# Substitutions in an antibody Fv modeled against a bacterial monooxygenase

Target, antibiotic biosynthesis monooxygenase from Acidithrix ferrooxidans: MAIKVLFEFKLNENAIDQGKKKLSEILVDTRAFDGCVSVEVVADLKDATHYVLLETWRSKEHYFAYGKWRAGDGATDLGTFFSAPPAISLFEITDI

Starting Fv, heavy and light variable domains: VH: EVQLQQSGPELVKPGASVKVSCKASGYKFTDYFMYWVKQNHGESLEWIAYINPGNGNKFYNQKFQGKATVTLDKSSSTAFMHLNSLTSEDSAVYYCARHFFFLDFWGQGTLVTVSA VL: QAVVTQESALTTSPGETVTLTCRSSTGAVGTRINRNWVQEKPDHLFSGLIGVADYRMPGVPARFSGSLTGDKAVLTITGAQTEDEAIYFCALSNIELLVFGGGTKLTVL

This is the structural model for those sequences.
């Protein structure tokens, strides 16, 4: 069952451009990963440091396989640009 | 293999200070937030602070502002927590824990005992 | 500030299914609040069990599962084993919040 993932984070105020560039590089592999349907990057209109990745995955299991890969061989330094720990939420996509 | 090795137990007098160390290995230290957690005598847990070793950003639980100070040594992959002006209420076990999808790996704990 | 409430103690037997619950003083636990579970075994041995979106940490046995039931976070142990005797803490978090429950001491007899 396809899911929507919200990956929410805040970039360090003095590293916004660097963090965006790093994220763009990282997302190449994310978008190519088995089960990734799409990734949209949105910025909070009220807080220029606040971003959300709107991700669509073919299933929860595909997303967890991606997560496991990022925990090991796929690890990145994206976290070095964060001002706070990120938050992740998963949603079922409905036919409404 | 991810490991967090904490410094040994501390027995100190009221009014003293203590510095707890947490040495990380088996992963890239700068890529993950590090949390500090207090386990009280009643086995309850309270978060104290977190720090991002990649950029030095830190944030304190309001209850521990002025009590705890967190710092880093990136060259040794070590996080530190300094507790000042100790009282018997600070007697507890203190943990460091790495954040990935939550607090996945924890140090072994450092017992701090404040005794007259 | 939110208070997170758990059962103080539960007793089960090997092979039984047991559920531990976790609720917040500020309302129902929803999908926007991350539901996390950690295990404390004897001698202060802590490890993460369940994280964001009920993700089971690598190496955690499949008998452990996280869910939402009746607007509460639930940890289910399907077919409890004697080695599951431990203290289980839930934690509720979002980007700006982290609150631990008081812990549930599980006895397996």
């Amino acid at each position: 069952m396809a899911i929507k993932v919200l990956f929410e984070f805040k970039l360090n105020e003095n590293a916004i451009d660097q963090g965006k560039k790093k994220l763009s590089e990282i997302l190449v592999d994310t978008r190519a990963f088995d089960g990734c349907v799409s990734v949209e990057v949105v910025a909070d209109l009220k807080d220029a440091t606040h971003y959300v990745l709107l991700e669509t995955w073919r299933s929860k299991e595909h997303y967890f396989a991606y997560g496991k890969w990022r925990a090991g061989d796929g690890a990145t330094d994206l976290g070095t640009f964060f001002s706070a720990p990120p938050a992740i939420s998963l949603f079922e996509i409905t036919d409404i | 293999e991810v490991q967090l090795q904490q410094s040994g137990p501390e027995l100190v007098k009221p009014g003293a200070s203590v510095k707890v160390s947490c040495k990380a290995s088996g992963y890239k230290f700068t890529d993950y937030f590090m949390y500090w957690v207090k386990q009280n005598h009643g086995e309850s847990l309270e978060w104290i602070a977190y720090i991002n070793p990649g950029n030095g950003n830190k944030f304190y639980n309001q209850k521990f502002q002025g009590k705890a100070t967190v710092t880093l040594d990136k060259s040794s992959s070590t996080a530190f927590m300094h507790l000042n002006s100790l009282t018997s209420e600070d007697s507890a076990v203190y943990y460091c824990a790495r954040h990935f999808f939550f607090l996945d790996f924890w140090g072994q704990g450092t017992l701090v005992t404040v005794s007259a | 500030q939110a208070v997170v409430t758990q059962e103080s103690a539960l007793t089960t037997s090997p092979g039984e299914t047991v559920t531990l619950t976790c609720r917040s003083s500020t309302g129902a636990v929803g999908t926007r609040i991350n539901r996390n579970w950690v295990q404390e075994k004897p001698d202060h041995l802590f490890s993460g069990l369940i994280g964001v979106a009920d993700y089971r940490m690598p190496g955690v046995p499949a008998r452990f599962s996280g869910s939402l039931t009746g607007d509460k976070a639930v940890l289910t142990i399907t077919g409890a084993q004697t080695e599951d005797e431990a203290i289980y803490f839930c934690a509720l978090s979002n980007i700006e919040l982290l609150v631990f429950g008081g812990g549930t001491k599980l006895t397996v007899l």

The site centers on a target loop running from Phe82 to Pro86. Around it lie the strands carrying Glu8 to Lys10 and Ala87 to Phe91, and helical stretches near Gly67 and Thr80. All complexes here are modeled, and every outcome is a prediction rather than a measurement.

Numbering is sequential along each chain and follows no antibody scheme. Each mutant is compared with the parent, the best design so far, and replaces it only if predicted to be better.

## CDR-H2 and CDR-L3

The first mutant is heavy Asn57Val, in CDR-H2, where the asparagine hydrogen-bonds to target Asn12. In the model it seems to help binding, and it becomes the parent. Valine packs against target Ser83 and heavy Tyr50 gains contact with target Ala84, although light Glu96 loses its salt bridge to target Lys10. Close packing against the loop may be worth more than an exposed hydrogen bond.

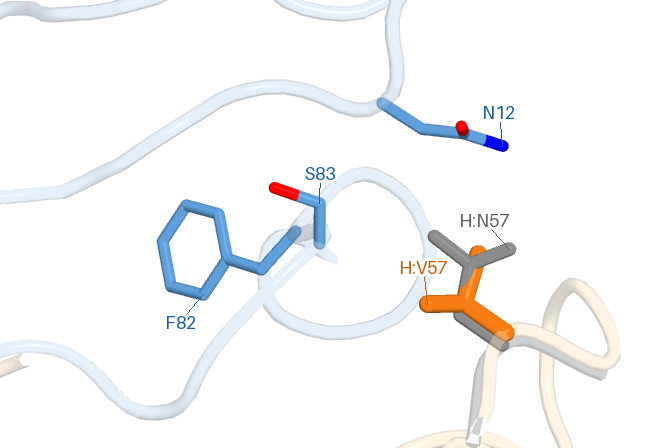
Heavy Asn57Val beside target Asn12, Phe82 and Ser83, with the old side chain gray, the new one orange and target residues blue. The close-ups each come from a single predicted structure, whose polar contacts are dashed; some don't hold up in repeat predictions, and the text doesn't count them.

Light Ile95Met changes a CDR-L3 residue lying against target Glu8, Phe9 and Lys10. Introduced into this binder, it is a predicted improvement and is carried forward. Methionine touches the same residues, so the contacts do not explain the gain. An unbranched, flexible chain may sit more easily against the strand.

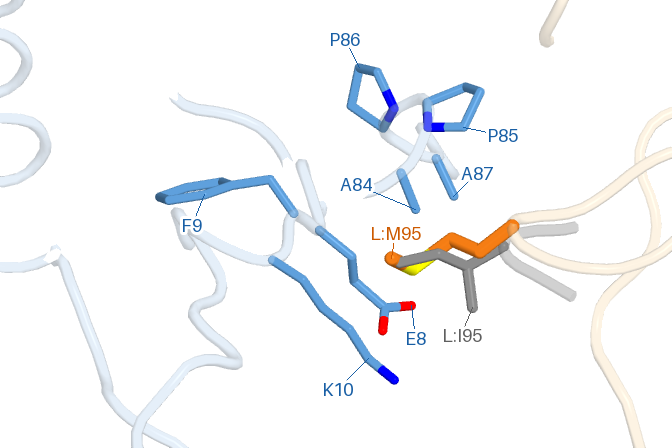
Light Ile95Met with target Glu8 to Lys10 and Ala84 to Ala87.

Light Met95Asn puts a short amide in place of that strand-packing methionine. The model estimates no real change in binding, and methionine stays. Asparagine makes no steady contact, while heavy Phe100 and Phe101 shift toward target Phe82, Pro86 and Phe7. That shift may compensate, or methionine's benefit may have come from removing isoleucine's branch near the backbone.

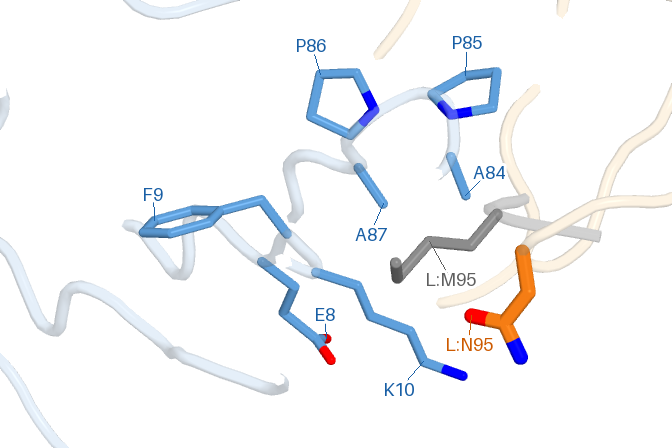
Light Met95Asn with target Glu8 to Lys10 and Ala84 to Ala87.

## The Asp77 to Pro86 segment and the neighboring helix

Heavy Phe100Leu alters a CDR-H3 ring that rests on target Ala71. Against the parent, the predicted advantage goes to the mutant, which takes its place. Leucine packs on target Gly79, Phe82 and Pro86. Heavy Thr30 and Tyr50 gain hydrogen bonds to target Thr80 and Ser83, while light Ala53 loses contact with target Lys60 and Leu90. The smaller aliphatic side chain probably lets the heavy chain settle against the loop.

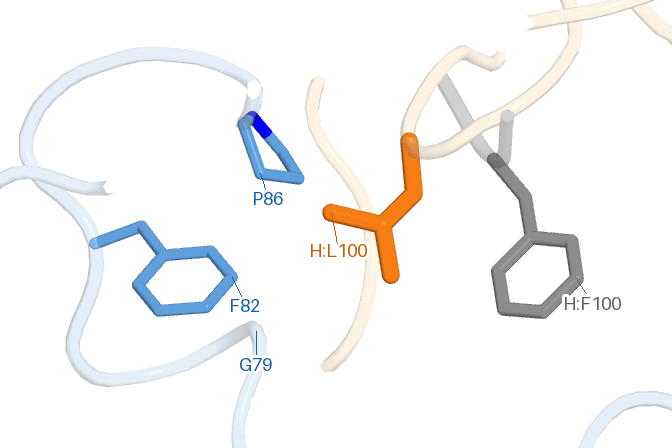
Heavy Phe100Leu near target Gly79, Phe82 and Pro86, with the old binder superposed on the new pose.

Heavy Gly54Thr adds a side chain in CDR-H2 where glycine only grazes target Thr80. The computed consequence for complex formation is a large loss. Threonine packs on target Thr80, but heavy Thr30 loses its hydrogen bond there and heavy Asp31 leaves target Asp77. The new bulk may crowd the site, or the turn may need a backbone shape that glycine adopts most easily.

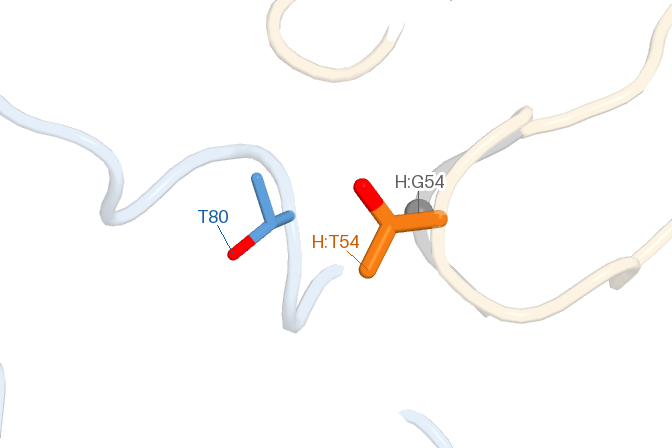
Heavy Gly54Thr next to target Thr80.

Light Tyr55Trp enlarges a CDR-L2 ring that lies on target Phe64, Gly67 and Lys68 and hydrogen-bonds to the Lys68 backbone. In the model it seems not to matter for binding, so tyrosine stays. Tryptophan covers target Tyr63, Phe64, Gly67 and Ile88 without the hydrogen bond. This helix face appears to accept either aromatic.

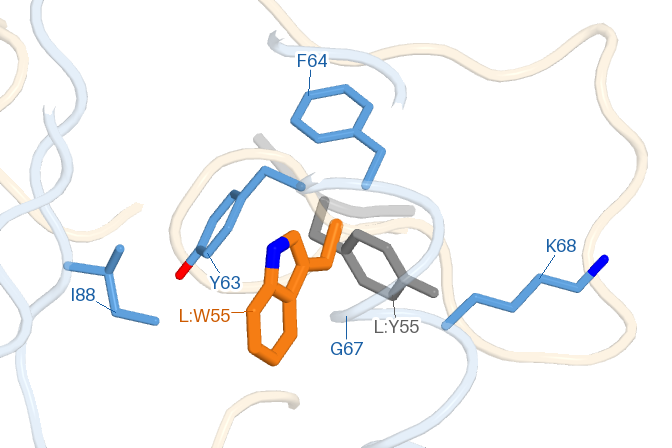
Light Tyr55Trp among target Tyr63, Phe64, Gly67, Lys68 and Ile88.

Heavy Asn55Gly removes a CDR-H2 amide that touches target Asn12 and hydrogen-bonds to the backbone of target Thr80 and Phe82. In this binder it is predicted to be neutral, and the parent is unchanged. Glycine only brushes target Asn12 and Thr80. Perhaps the lost bonds barely repaid the cost of displacing water.

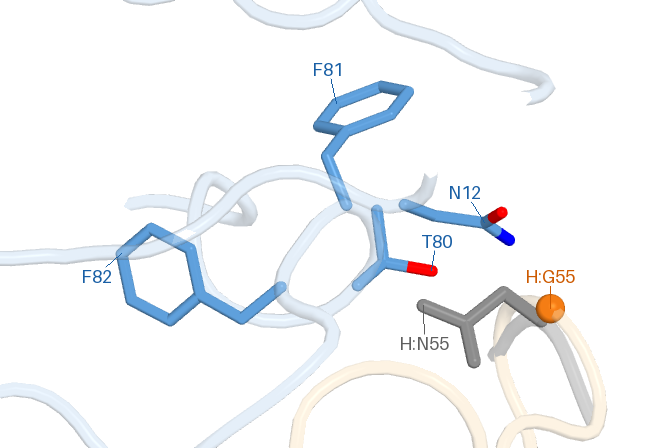
Heavy Asn55Gly with target Asn12, Thr80, Phe81 and Phe82.

Heavy Asp31Pro replaces a CDR-H1 residue that sits against target Asp77. The model estimates about the same binding, so it is not kept. Proline touches target Asp77 and Gly79, and heavy Lys28 forms a salt bridge with that aspartate, but the heavy Thr30 hydrogen bond goes. These changes may cancel.

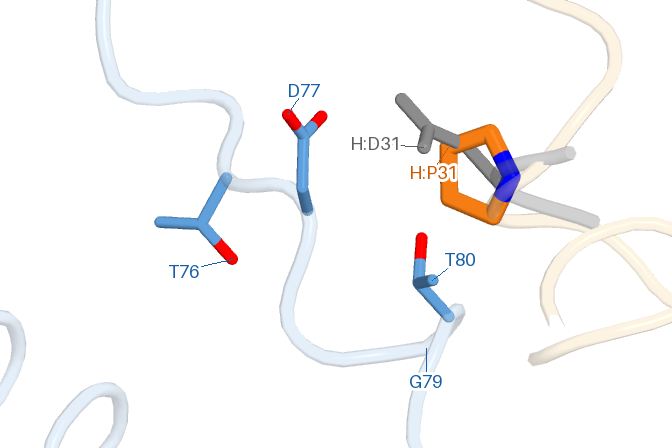
Heavy Asp31Pro with target Thr76, Asp77, Gly79 and Thr80.

## CDR-H3 and the adjacent heavy-chain loops

Heavy Leu100Trp puts a large ring where leucine meets target Gly79, Phe82 and Pro86. Here the predicted advantage lies with the parent. Tryptophan rests instead on target Arg70 and Ala71, and the hydrogen bonds from heavy Thr30 and Tyr50 disappear. This resembles the earlier phenylalanine, suggesting that aromatics fit less readily beside the loop than leucine does.

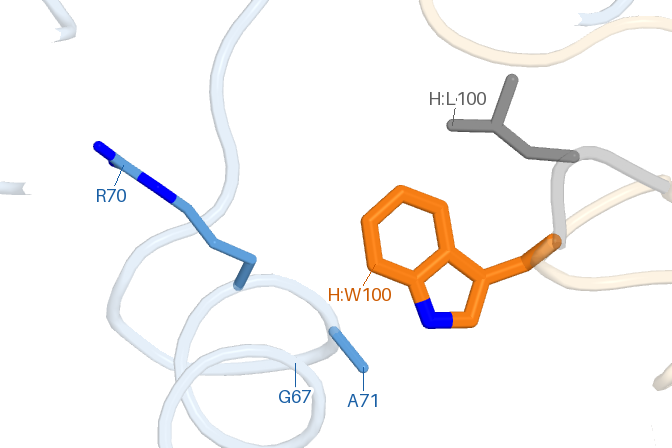
Heavy Leu100Trp near target Gly67, Arg70 and Ala71, with the old binder superposed on the new pose.

Heavy Phe101Gly removes the next CDR-H3 side chain, which packs on target Phe7, Pro86 and Ile88. The modeled effect on complex formation is a loss. Glycine keeps only a glancing contact with target Pro86. A hydrophobic patch is probably left uncovered, and the loop may also become more flexible.

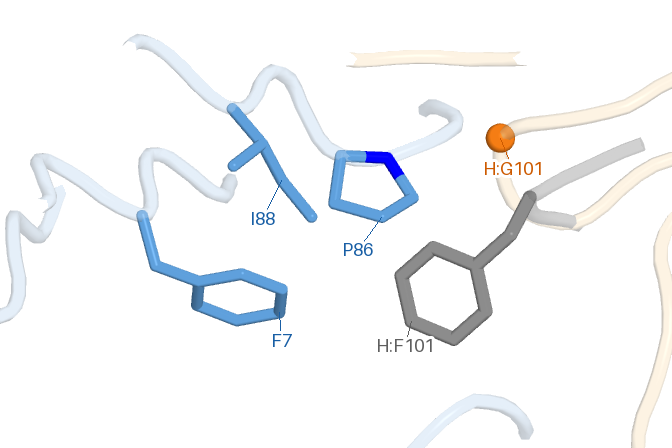
Heavy Phe101Gly with target Phe7, Pro86 and Ile88.

Heavy Phe33Leu shrinks a CDR-H1 ring that spans target Phe82, Ser83, Ala84 and Pro85. In the model it seems to hurt binding, and phenylalanine stays. Leucine reaches only target Pro85, which heavy Tyr35 now stops touching. Hydrophobicity alone appears insufficient where a broad, flat ring can lie along the loop.

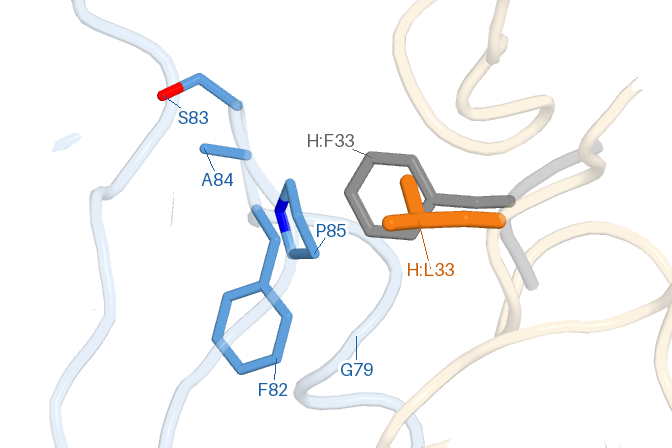
Heavy Phe33Leu with target Gly79 and Phe82 to Pro85.

Heavy Asn52Gln lengthens a CDR-H2 amide that hydrogen-bonds to the backbone of target Gly79 and Phe82. In this binder it is a predicted setback and is dropped. The Fv takes a different pose, with glutamine bonding to the backbone of target Arg70 and Ala71. Backbone groups have little freedom to adjust, so an extra methylene may be enough to spoil the original geometry.

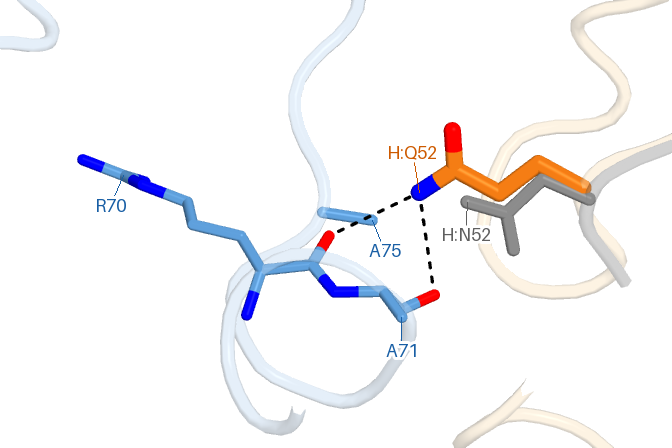
Heavy Asn52Gln near target Arg70, Ala71 and Ala75, with the old binder superposed on the new pose.

## The light chain beside the target strands

Light Asn94Asp adds a charge at a CDR-L3 position with no steady target contact. The model estimates that binding is essentially unchanged, and asparagine stays. Aspartate makes no lasting contact either, which probably explains the tolerance.

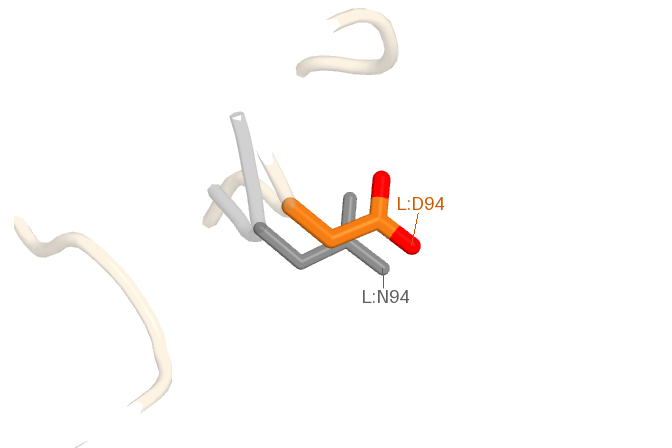
Light Asn94Asp, with no target residue close enough to be drawn.

Light Thr31Ser trims a CDR-L1 residue that hydrogen-bonds with target Ser89 and Leu90 and packs on target Phe91. Mutant against parent is a predicted tie, so threonine stays. Serine preserves all of these contacts, suggesting that the methyl group contributes little.

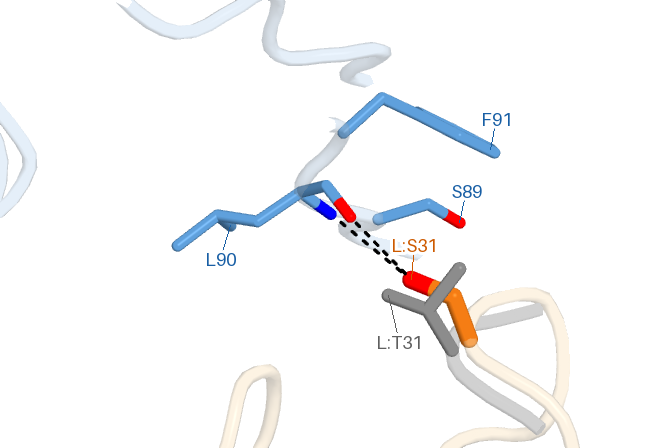
Light Thr31Ser alongside target Ser89, Leu90 and Phe91.

## The heavy chain around target Pro85 and Asp77

Heavy His99Gly removes a CDR-H3 ring that packs on target Pro85. The computed result for complex formation is a loss, and histidine stays. Glycine has no steady contact, heavy Tyr35 also leaves the proline, and heavy Phe33 and Tyr50 lose their hold on target Ser83. Histidine probably braces the cluster of rings around this loop.

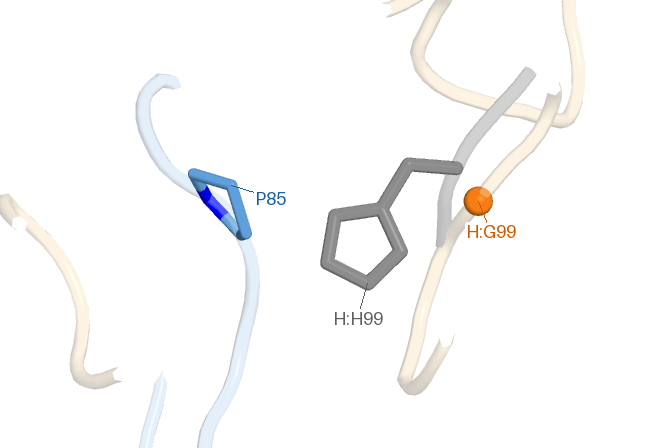
Heavy His99Gly next to target Pro85.

Heavy Asp31Tyr places an aromatic where aspartate touches target Asp77. In the model it seems to make no difference to binding and is not carried forward. Tyrosine spreads over target Thr76, Asp77 and Thr80, while heavy Thr30 loses its hydrogen bond and heavy Leu100 leaves target Gly79. As with proline, added contact at this edge brings no evident net benefit.

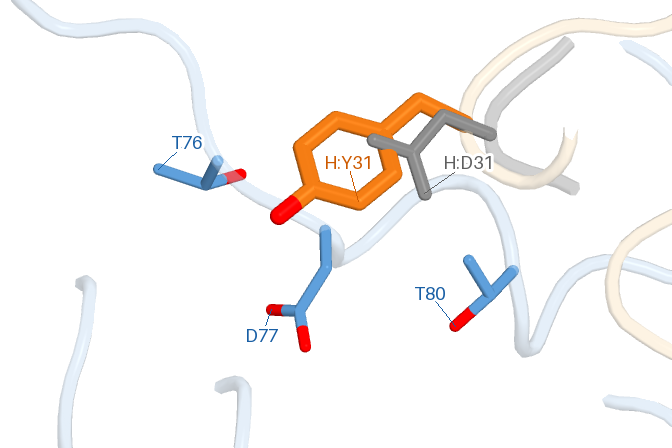
Heavy Asp31Tyr with target Thr76, Asp77 and Thr80.

Heavy Phe33Thr substitutes a small polar residue for the ring covering target Phe82 to Pro85. In this binder it is predicted to be a major setback. Threonine makes no steady contact, and heavy Tyr50 loses its interactions with target Ser83 and Ala84. Predicted binding thus falls from phenylalanine to leucine to threonine, in step with coverage of the loop.

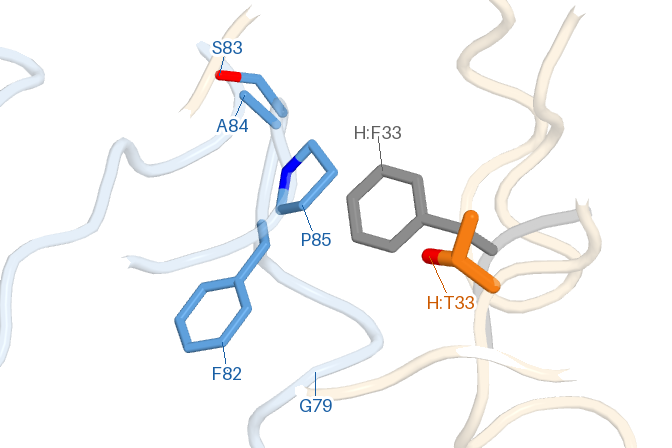
Heavy Phe33Thr with target Gly79 and Phe82 to Pro85.

## What this target wants from a binder

The best design combines heavy Asn57Val, heavy Phe100Leu and light Ile95Met. It is predicted to bind far better than the starting Fv, with a confidently modeled interface.

Final Fv: VH: EVQLQQSGPELVKPGASVKVSCKASGYKFTDYFMYWVKQNHGESLEWIAYINPGNGVKFYNQKFQGKATVTLDKSSSTAFMHLNSLTSEDSAVYYCARHLFFLDFWGQGTLVTVSA VL: QAVVTQESALTTSPGETVTLTCRSSTGAVGTRINRNWVQEKPDHLFSGLIGVADYRMPGVPARFSGSLTGDKAVLTITGAQTEDEAIYFCALSNMELLVFGGGTKLTVL

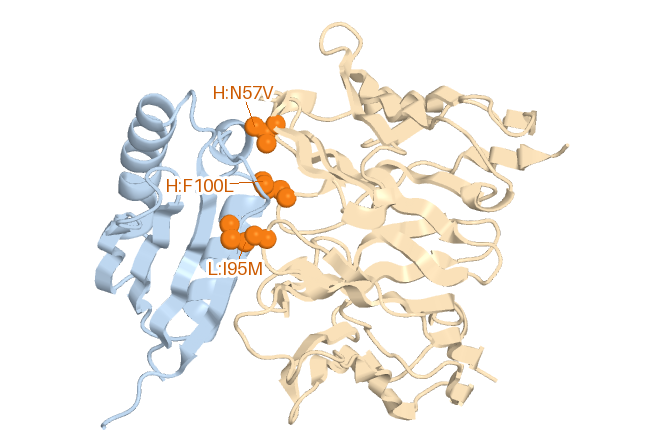
The whole final complex, with the target pale blue, the binder pale orange and side chains that differ from the start as orange spheres.

The predictions favor a heavy chain fitted closely around target Gly79 to Pro86. That means an aromatic at heavy 33, histidine at heavy 99 against target Pro85, and phenylalanine at heavy 101 over target Phe7, Pro86 and Ile88. Compact aliphatic residues suit heavy 57 and 100. Heavy 52 favors the short reach of asparagine to the target backbone, and heavy 54 favors glycine.

Light 95 does better in the models with methionine than isoleucine, although asparagine serves about as well. Heavy 31 and 55 and light 31, 55 and 94 tolerate the substitutions tried. The predictions argue against shrinking the rings at heavy 33, 99 or 101, lengthening heavy 52, adding bulk at heavy 54, or placing an aromatic at heavy 100.